Student: The edge of a β-sheet offers backbone groups that need hydrogen-bond partners, while the nonpolar side chains beside it need shelter from water. How can one small protein satisfy both? Our site is on the Halobacterial output domain-containing protein from Salinadaptatus halalkaliphilus.

The target sequence is: MSDPTESQSHTTTRPISERVIRAVASHEGRDPLDLEPPLYDAINPESLDALFKQDTVDGRLTFEWQGYRIDVTADGSVDLTKR

The starting minibinder, 69 residues long, is: SFRRIFERLRRFFRRLGFDFDIEVDDDTITFTLTAKGNASKKNTKDVVRAVALVILNIAEIIRRRRRRR

In silico complex, binder last:
Amino acid sequence: MSDPTESQSHTTTRPISERVIRAVASHEGRDPLDLEPPLYDAINPESLDALFKQDTVDGRLTFEWQGYRIDVTADGSVDLTKR
Amino acid sequence: SFRRIFERLRRFFRRLGFDFDIEVDDDTITFTLTAKGNASKKNTKDVVRAVALVILNIAEIIRRRRRRR
Repeated sequence: MSDPTESQSHTTTRPISERVIRAVASHEGRDPLDLEPPLYDAINPESLDALFKQDTVDGRLTFEWQGYRIDVTADGSVDLTKR
Repeated sequence: SFRRIFERLRRFFRRLGFDFDIEVDDDTITFTLTAKGNASKKNTKDVVRAVALVILNIAEIIRRRRRRR
């Protein structure tokens, strides 16, 4: 598991797709790399990231993966509801 | 204007299992995209990609308008 003491030394924002993966992994108590099926089975990660890349966008996306309903908003929040 | 295109997209995505709303107000694109229980995995990939492209193109139009004033 990643150590929470790591410094913020890279880009200032984490991609939305990565936030989704980490949210599900945390809820499952699993390593993000071990999630099956992978995120790209449900949604194209590049398209997911592109939806929210522009600072002129305010929006919300809802989709399903890993038995969760996943709600993503433009402020970068990810909300999970077990289905 | 974008209104006719958005209405056609809304109807089309509904048939693929998605509720889609989009509004463009001056400098802001506001959208919601919600997968319904009948949305297939394939259609999810296609719809999300299509919406991402629509938003990108609108954002570019907004940027060009800002640069032309």

Tutor: All the structures and outcomes here are computational predictions, untested by experiment. The binder's second strand pairs with the target's backbone from Thr56 to Thr62, and its second helix lies across target Ile43, Ser47, Ala50 and Leu51. Every mutation is in the binder, and each mutant is built on and compared with the best design so far, the template.

Student: What happens with p.Ile29Met, p.Val48Ile, p.Val51Ile and p.Leu56Ile?

Tutor: Predicted affinity decreases sharply. In the template, binder Ile29 rests on target Val57, while the helix's Val48 and Val51 both meet target Leu51. Larger side chains might crowd that junction, but the mutant has no reliable placement to confirm this.

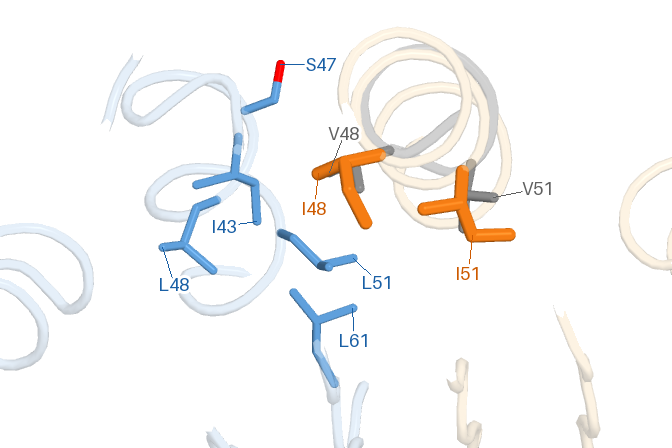
Mutations p.Val48Ile and p.Val51Ile near target Ile43, Ser47 and Leu51, with old side chains gray, new ones orange and target residues blue. Throughout, dashed lines are the polar contacts of just the one model drawn; the discussion ignores those that don't recur across predictions.

Student: How about p.Asp27Asn, p.Leu33Val and p.Arg66Leu?

Tutor: They are expected to hurt greatly. On the binder's strand, Val33 keeps leucine's backbone bonds and its contact with target Leu61. The helix contacts shift, however: binder Val48 trades target Leu51 for Leu61, and binder Ala59 leaves target Gln54. The shorter valine may disturb the packing, though binder positions 27 and 66, which originally only graze target Thr56, also change.

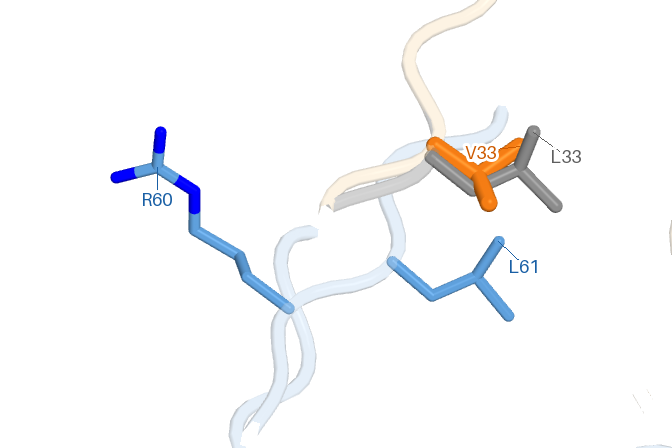
Mutation p.Leu33Val beside target Arg60 and Leu61.

Student: And p.Asp27Phe, p.Phe31Tyr and p.Leu33Val?

Tutor: This mutant is expected to be a much weaker binder. Binder Phe31, in the middle of the pairing strand, contacts target Leu51, Phe52, Val57 and Gly59. Tyrosine adds a hydrogen bond to the Leu51 backbone but loses Phe52. The salt bridge from binder Lys41 to target Asp41 also disappears. The recurring p.Leu33Val is a suspect, but it is not isolated.

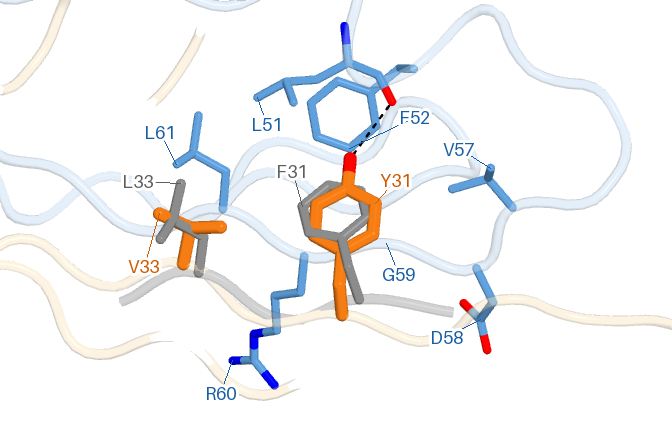
Mutations p.Phe31Tyr and p.Leu33Val with target Leu51, Phe52, Val57 and Leu61.

Student: What do p.Ile29Leu, p.Phe31Gln, p.Lys41Tyr and p.Val48Ile do?

Tutor: They are predicted to impair binding severely, and no dependable complex emerges. Glutamine would put a polar amide where the binder's ring covers nonpolar target residues, and tyrosine cannot supply lysine's positive charge opposite target Asp41. Either could contribute.

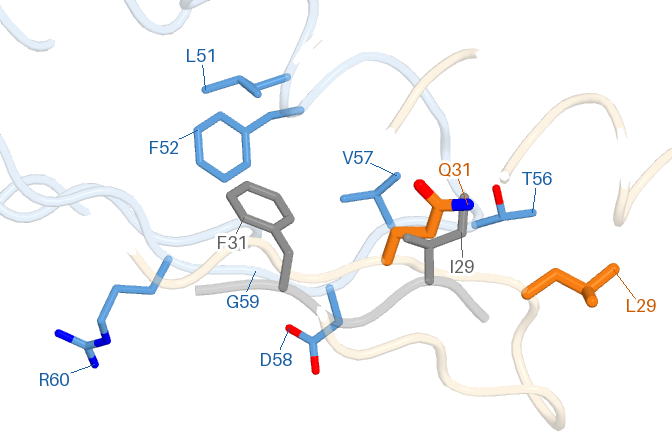
Mutations p.Phe31Gln and p.Ile29Leu, overlaid on the template's pose, near target Leu51, Phe52 and Val57.

Student: What about p.Ile29Val, p.Ala35Ile and p.Leu53Glu?

Tutor: The combination is predicted to be neutral, so the template stays. Binder Val29 preserves isoleucine's contacts, and position 53 has no lasting target contact either way. Binder Ile35 reaches target Thr62 and Phe63 but lacks alanine's backbone bond to Thr62, while binder Val48 loses target Ser47 and Leu51. Gains and losses may cancel.

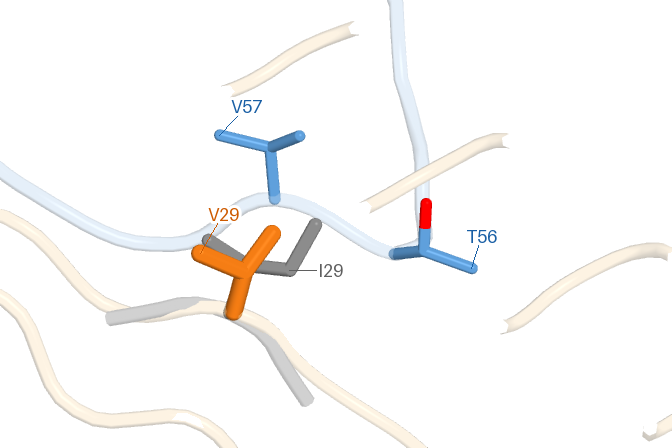
Mutation p.Ile29Val next to target Thr56 and Val57.

Student: How do p.Phe31Leu, p.Ala35Ser and p.Leu56Ile fare?

Tutor: Predicted affinity decreases. Binder Leu31 retains the strand pairing and target Leu51, but no longer reaches Phe52, Val57 or Gly59. Binder Ser35 adds a hydrogen bond from its backbone to target Arg69. Leucine is nonpolar, yet it probably covers this patch less well than a broad ring.

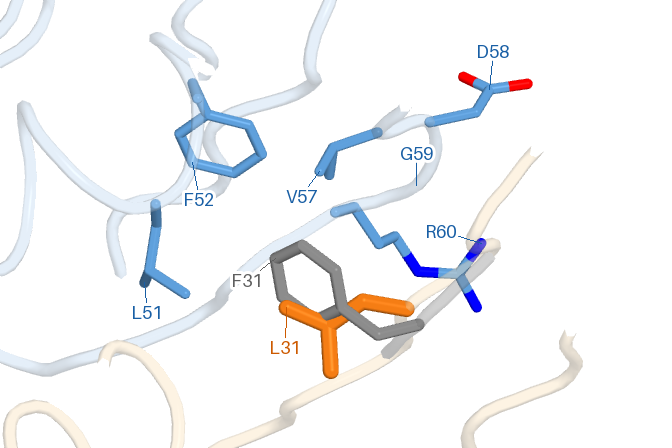
Mutation p.Phe31Leu among target Leu51, Phe52, Val57 and Gly59.

Student: Suppose the mutations are p.Leu33Val, p.Ala35Val and p.Lys45Arg.

Tutor: That set is predicted to be strongly deleterious. The template's Lys45, on the helix, hydrogen-bonds to the backbone of target Tyr40 and Asp41. Arginine keeps the charge with a different shape, and binder position 33 is shortened again. With the mutant's position uncertain, contacts cannot separate these effects.

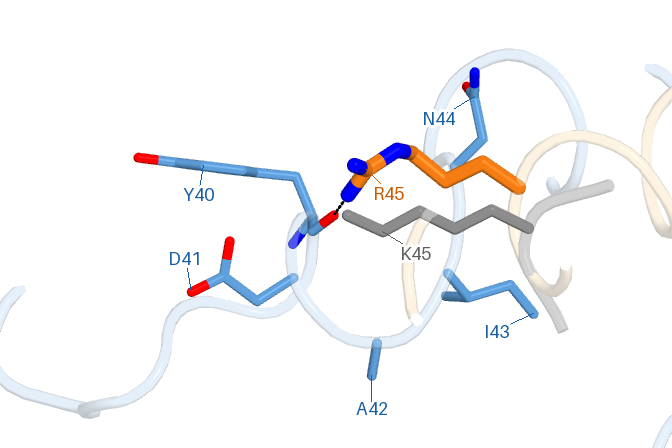
Mutation p.Lys45Arg near target Tyr40, Asp41, Ala42 and Ile43.

Student: What follows from p.Thr32Val, p.Ala35Ile and p.Gly37Pro?

Tutor: They are expected to help, and this mutant becomes the template. Binder Ala35 offers only a backbone bond to target Thr62; Ile35 here keeps it and reaches the nonpolar target residues Ile43, Leu61 and Phe63. Binder Val32 and Pro37 merely brush the target, although proline may stiffen its loop. Since p.Ala35Ile also appears in a neutral mutant, any benefit seems to depend on the accompanying mutations.

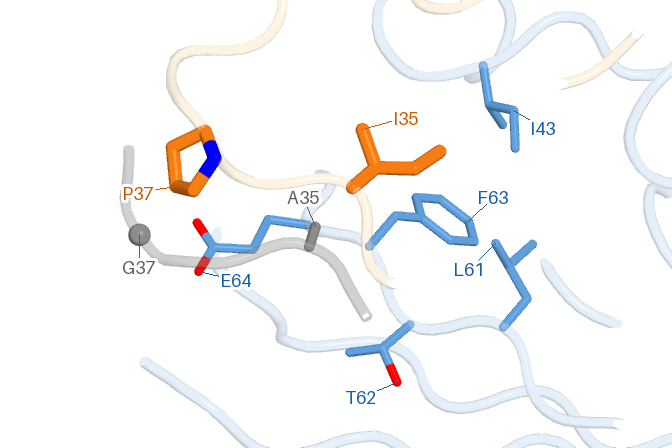
Mutations p.Ala35Ile and p.Gly37Pro with target Ile43, Leu61, Phe63 and Glu64.

Student: On that template, what of p.Phe31Pro, p.Arg49Ala, p.Leu56Glu and p.Asn57Glu?

Tutor: Predicted affinity decreases steeply. Binder Pro31 loses the ring's contacts with target Phe52 and Gly59, along with the backbone bond to Asp58. Proline has no amide hydrogen to donate, so it plausibly disrupts strand pairing. The mutated helix positions have little or no target contact to lose.

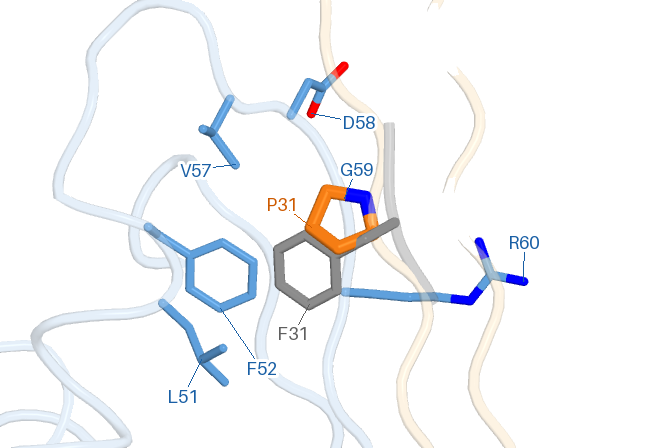
Mutation p.Phe31Pro opposite target Phe52, Asp58, Gly59 and Arg60.

Student: And p.Ile29Val, p.Lys45His and p.Ala59Val?

Tutor: These are predicted to improve binding, and all three are carried forward. Binder Lys45 has no persistent partner in the template, whereas His45 lies against target Tyr40, Ile43 and Asn44. Binder Val59 still meets target Gln54, and binder Val29 keeps its backbone bonds while releasing target Val57. The histidine's contacts may contribute, but the credit belongs to the set.

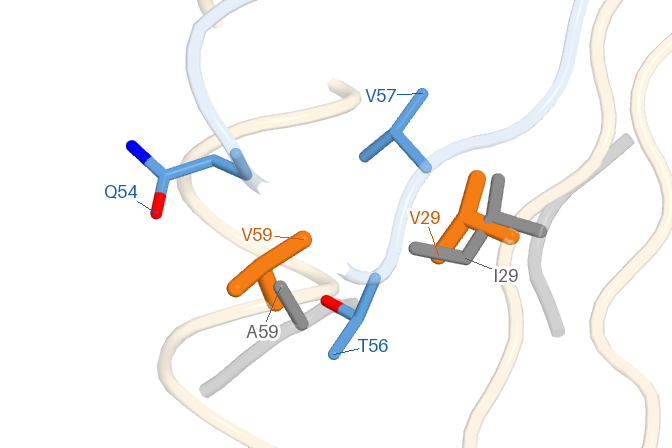
Mutations p.Ile29Val and p.Ala59Val near target Gln54, Thr56 and Val57.

Student: What is the result of p.Arg8Ala, p.Phe31Pro and p.Lys41Thr?

Tutor: They are expected to hurt badly, and the binder cannot be placed with confidence. Its Arg8, on the first helix, makes no regular target contact. Likelier causes are proline in the pairing strand and removal of the charge facing target Asp41.

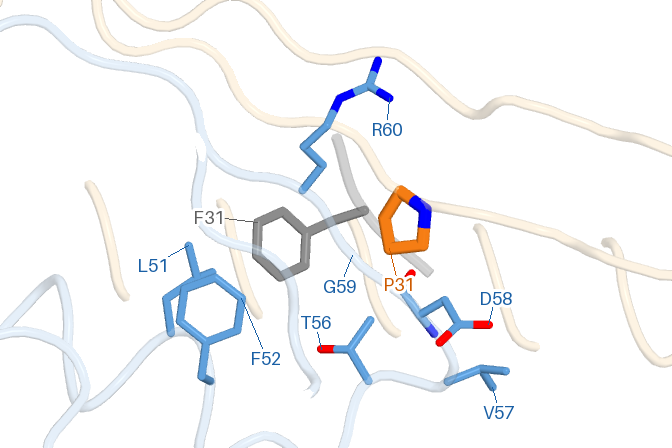
Mutation p.Phe31Pro with target Leu51, Phe52, Val57 and Asp58.

Student: How about p.Phe31Leu, p.Thr44Ser and p.His45Trp?

Tutor: A far weaker binder is expected, with no trustworthy arrangement to inspect. Leucine again removes the binder's ring, and tryptophan may be too bulky where histidine meets target Tyr40, Ile43 and Asn44. The template's Thr44 only skims target Ala42.

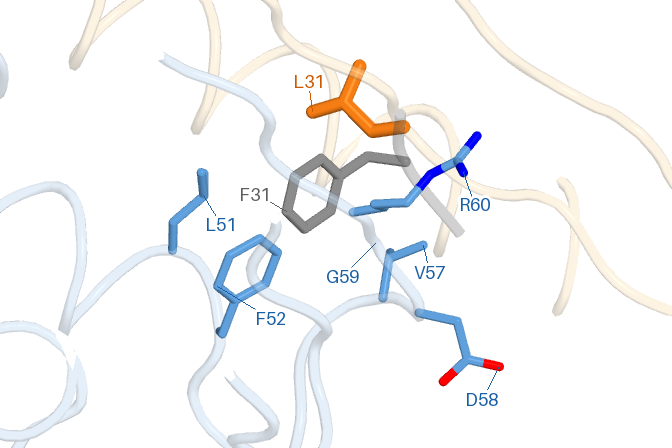
Mutation p.Phe31Leu beside target Leu51, Phe52 and Val57.

Student: What happens with p.Thr30His, p.Leu33Phe, p.Lys41Met and p.His45Asp?

Tutor: This mutant is predicted to be deleterious. Binder His30 gains a hydrogen bond to target Asp58, binder Phe33 adds contact with target Leu51, and binder Asp45 hydrogen-bonds to target Asn44 and Ser47. However, methionine forfeits the salt bridge to target Asp41, and aspartate brings negative charge to that acidic neighborhood. Those costs may outweigh the new contacts.

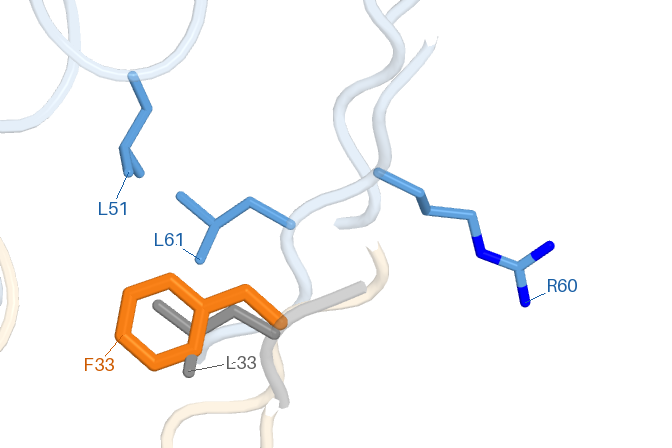
Mutation p.Leu33Phe near target Leu51, Arg60 and Leu61.

Student: And with p.Phe31Pro, p.Lys41Ser and p.Arg66Lys?

Tutor: They are predicted to impair binding greatly. No convincing complex forms, so the explanation rests on the template: proline removes both the ring and a backbone donor, while serine removes the charge paired with target Asp41. Binder Arg66 is peripheral, just reaching target Thr56.

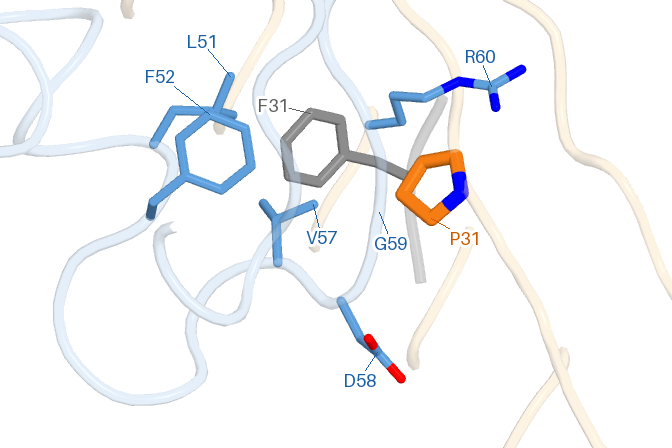
Mutation p.Phe31Pro alongside target Val57, Asp58, Gly59 and Arg60.

Student: What do p.Phe31Tyr, p.Thr44Val, p.Ala52Val and p.Leu56Tyr give?

Tutor: Predicted affinity increases, making this the new template. Binder Tyr31 gives up packing against target Leu51 and Phe52 but hydrogen-bonds to the Leu51 backbone, still covering Val57 and Gly59. On the binder's helix, Val44 engages target Ile43, and Val52 reaches target Leu51 as well as Ala50; binder Tyr56 stays marginal. The valines plausibly seal the nonpolar surface better. Tyrosine makes the same bond in the unfavorable mutant with p.Asp27Phe and p.Leu33Val, so that bond alone guarantees nothing.

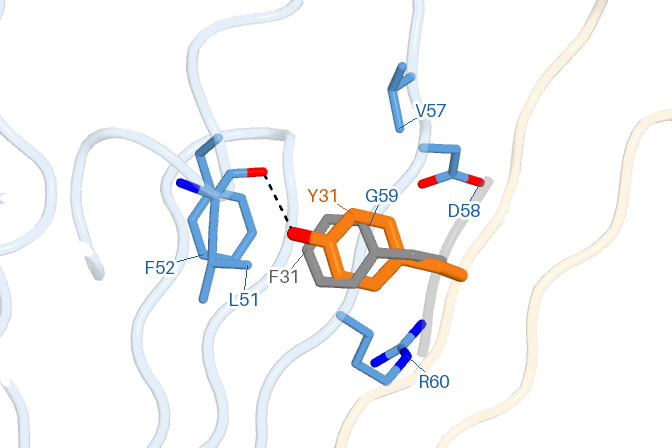
Mutation p.Phe31Tyr among target Leu51, Phe52, Val57 and Gly59.

Student: How do p.Thr34Met, p.Val52Met and p.Val59His compare?

Tutor: They are predicted to be highly deleterious. Both methionines keep their predecessors' partners, target Thr62 for binder position 34 and target Ala50 and Leu51 for position 52. Binder position 59 switches from target Gln54 to a hydrogen bond with Thr56. These contacts do not explain so large a decline.

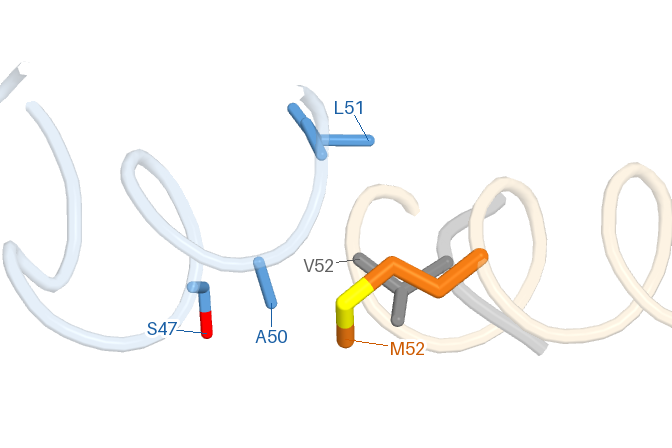
Mutation p.Val52Met facing target Ser47, Ala50 and Leu51.

Student: What about p.Tyr31Trp, p.Val32Tyr and p.Thr34His?

Tutor: Predicted affinity is essentially unchanged, and the template is retained. Binder Trp31 loses tyrosine's side-chain hydrogen bond and its contact with target Val57, but spreads over target Leu51, Phe52, Gly59, Arg60 and Leu61. Binder positions 32 and 34 still meet target Arg60 and Thr62, respectively. Broader aromatic contact may compensate for the lost bond.

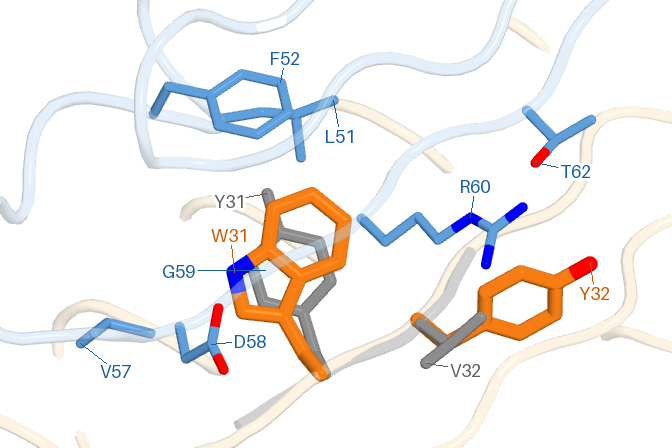
Mutations p.Tyr31Trp and p.Val32Tyr with target Leu51, Phe52 and Arg60.

Student: And p.Val29Phe, p.Tyr31Ile and p.Ile35Asp?

Tutor: This is expected to be a much weaker binder, and its placement is unresolved. Aspartate would put a charge against target Leu61 and Phe63, isoleucine removes the central ring, and phenylalanine may crowd target Val57. Any of these could matter.

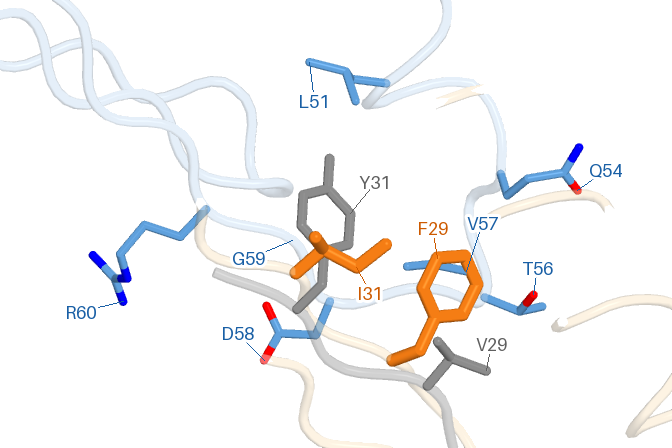
Mutations p.Tyr31Ile and p.Val29Phe, overlaid on the template's pose, near target Leu51, Val57 and Gly59.

Student: Which design comes out best overall?

Tutor: The template formed by adding p.Phe31Tyr, p.Thr44Val, p.Ala52Val and p.Leu56Tyr. It also inherits p.Thr32Val, p.Ala35Ile, p.Gly37Pro, p.Ile29Val, p.Lys45His and p.Ala59Val. Its interface is modelled with confidence, and it is expected to be a far stronger binder than the starting design.

Its sequence is: SFRRIFERLRRFFRRLGFDFDIEVDDDTVTYVLTIKPNASKKNVHDVVRAVVLVIYNIVEIIRRRRRRR

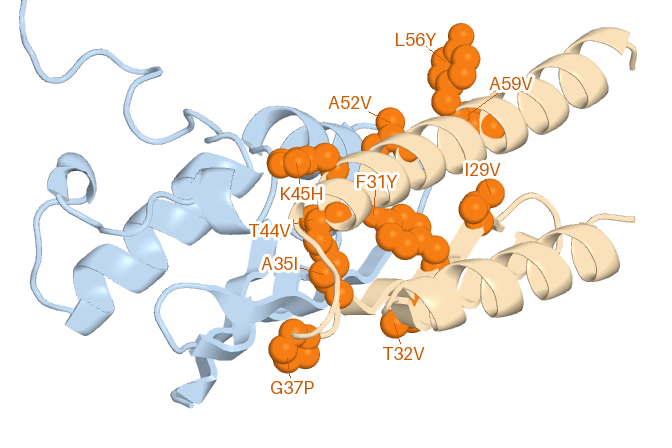
The whole final complex, with the target pale blue, the binder pale orange and side chains that differ from the start as orange spheres.

Student: So what does this target want from a binder?

Tutor: The predictions favor a strand whose backbone pairs with target Asp58, Arg60 and Thr62 while its side chains cover the adjacent nonpolar surface. On the binder, that means valine or isoleucine at 29, an aromatic ring at 31, leucine at 33, and isoleucine at 35 against target Leu61 and Phe63.

Along the binder's helix, they favor compact nonpolar residues: valines at 44, 48, 51 and 52 over target Ile43, Ser47, Ala50 and Leu51, with Ile55 by target Val57 and Val59 by target Gln54. At the rim, binder Lys41 pairs with target Asp41, and binder Arg63 hydrogen-bonds to target Gln54. Binder His45 is not among the final contacts, so its role is uncertain.

The predictions disfavor mutants with proline or other nonaromatic residues at binder position 31, valine at 33, aspartate at 35 or no positive charge at 41. Because the mutations always come in groups, each of these preferences is an inference from patterns across mutants.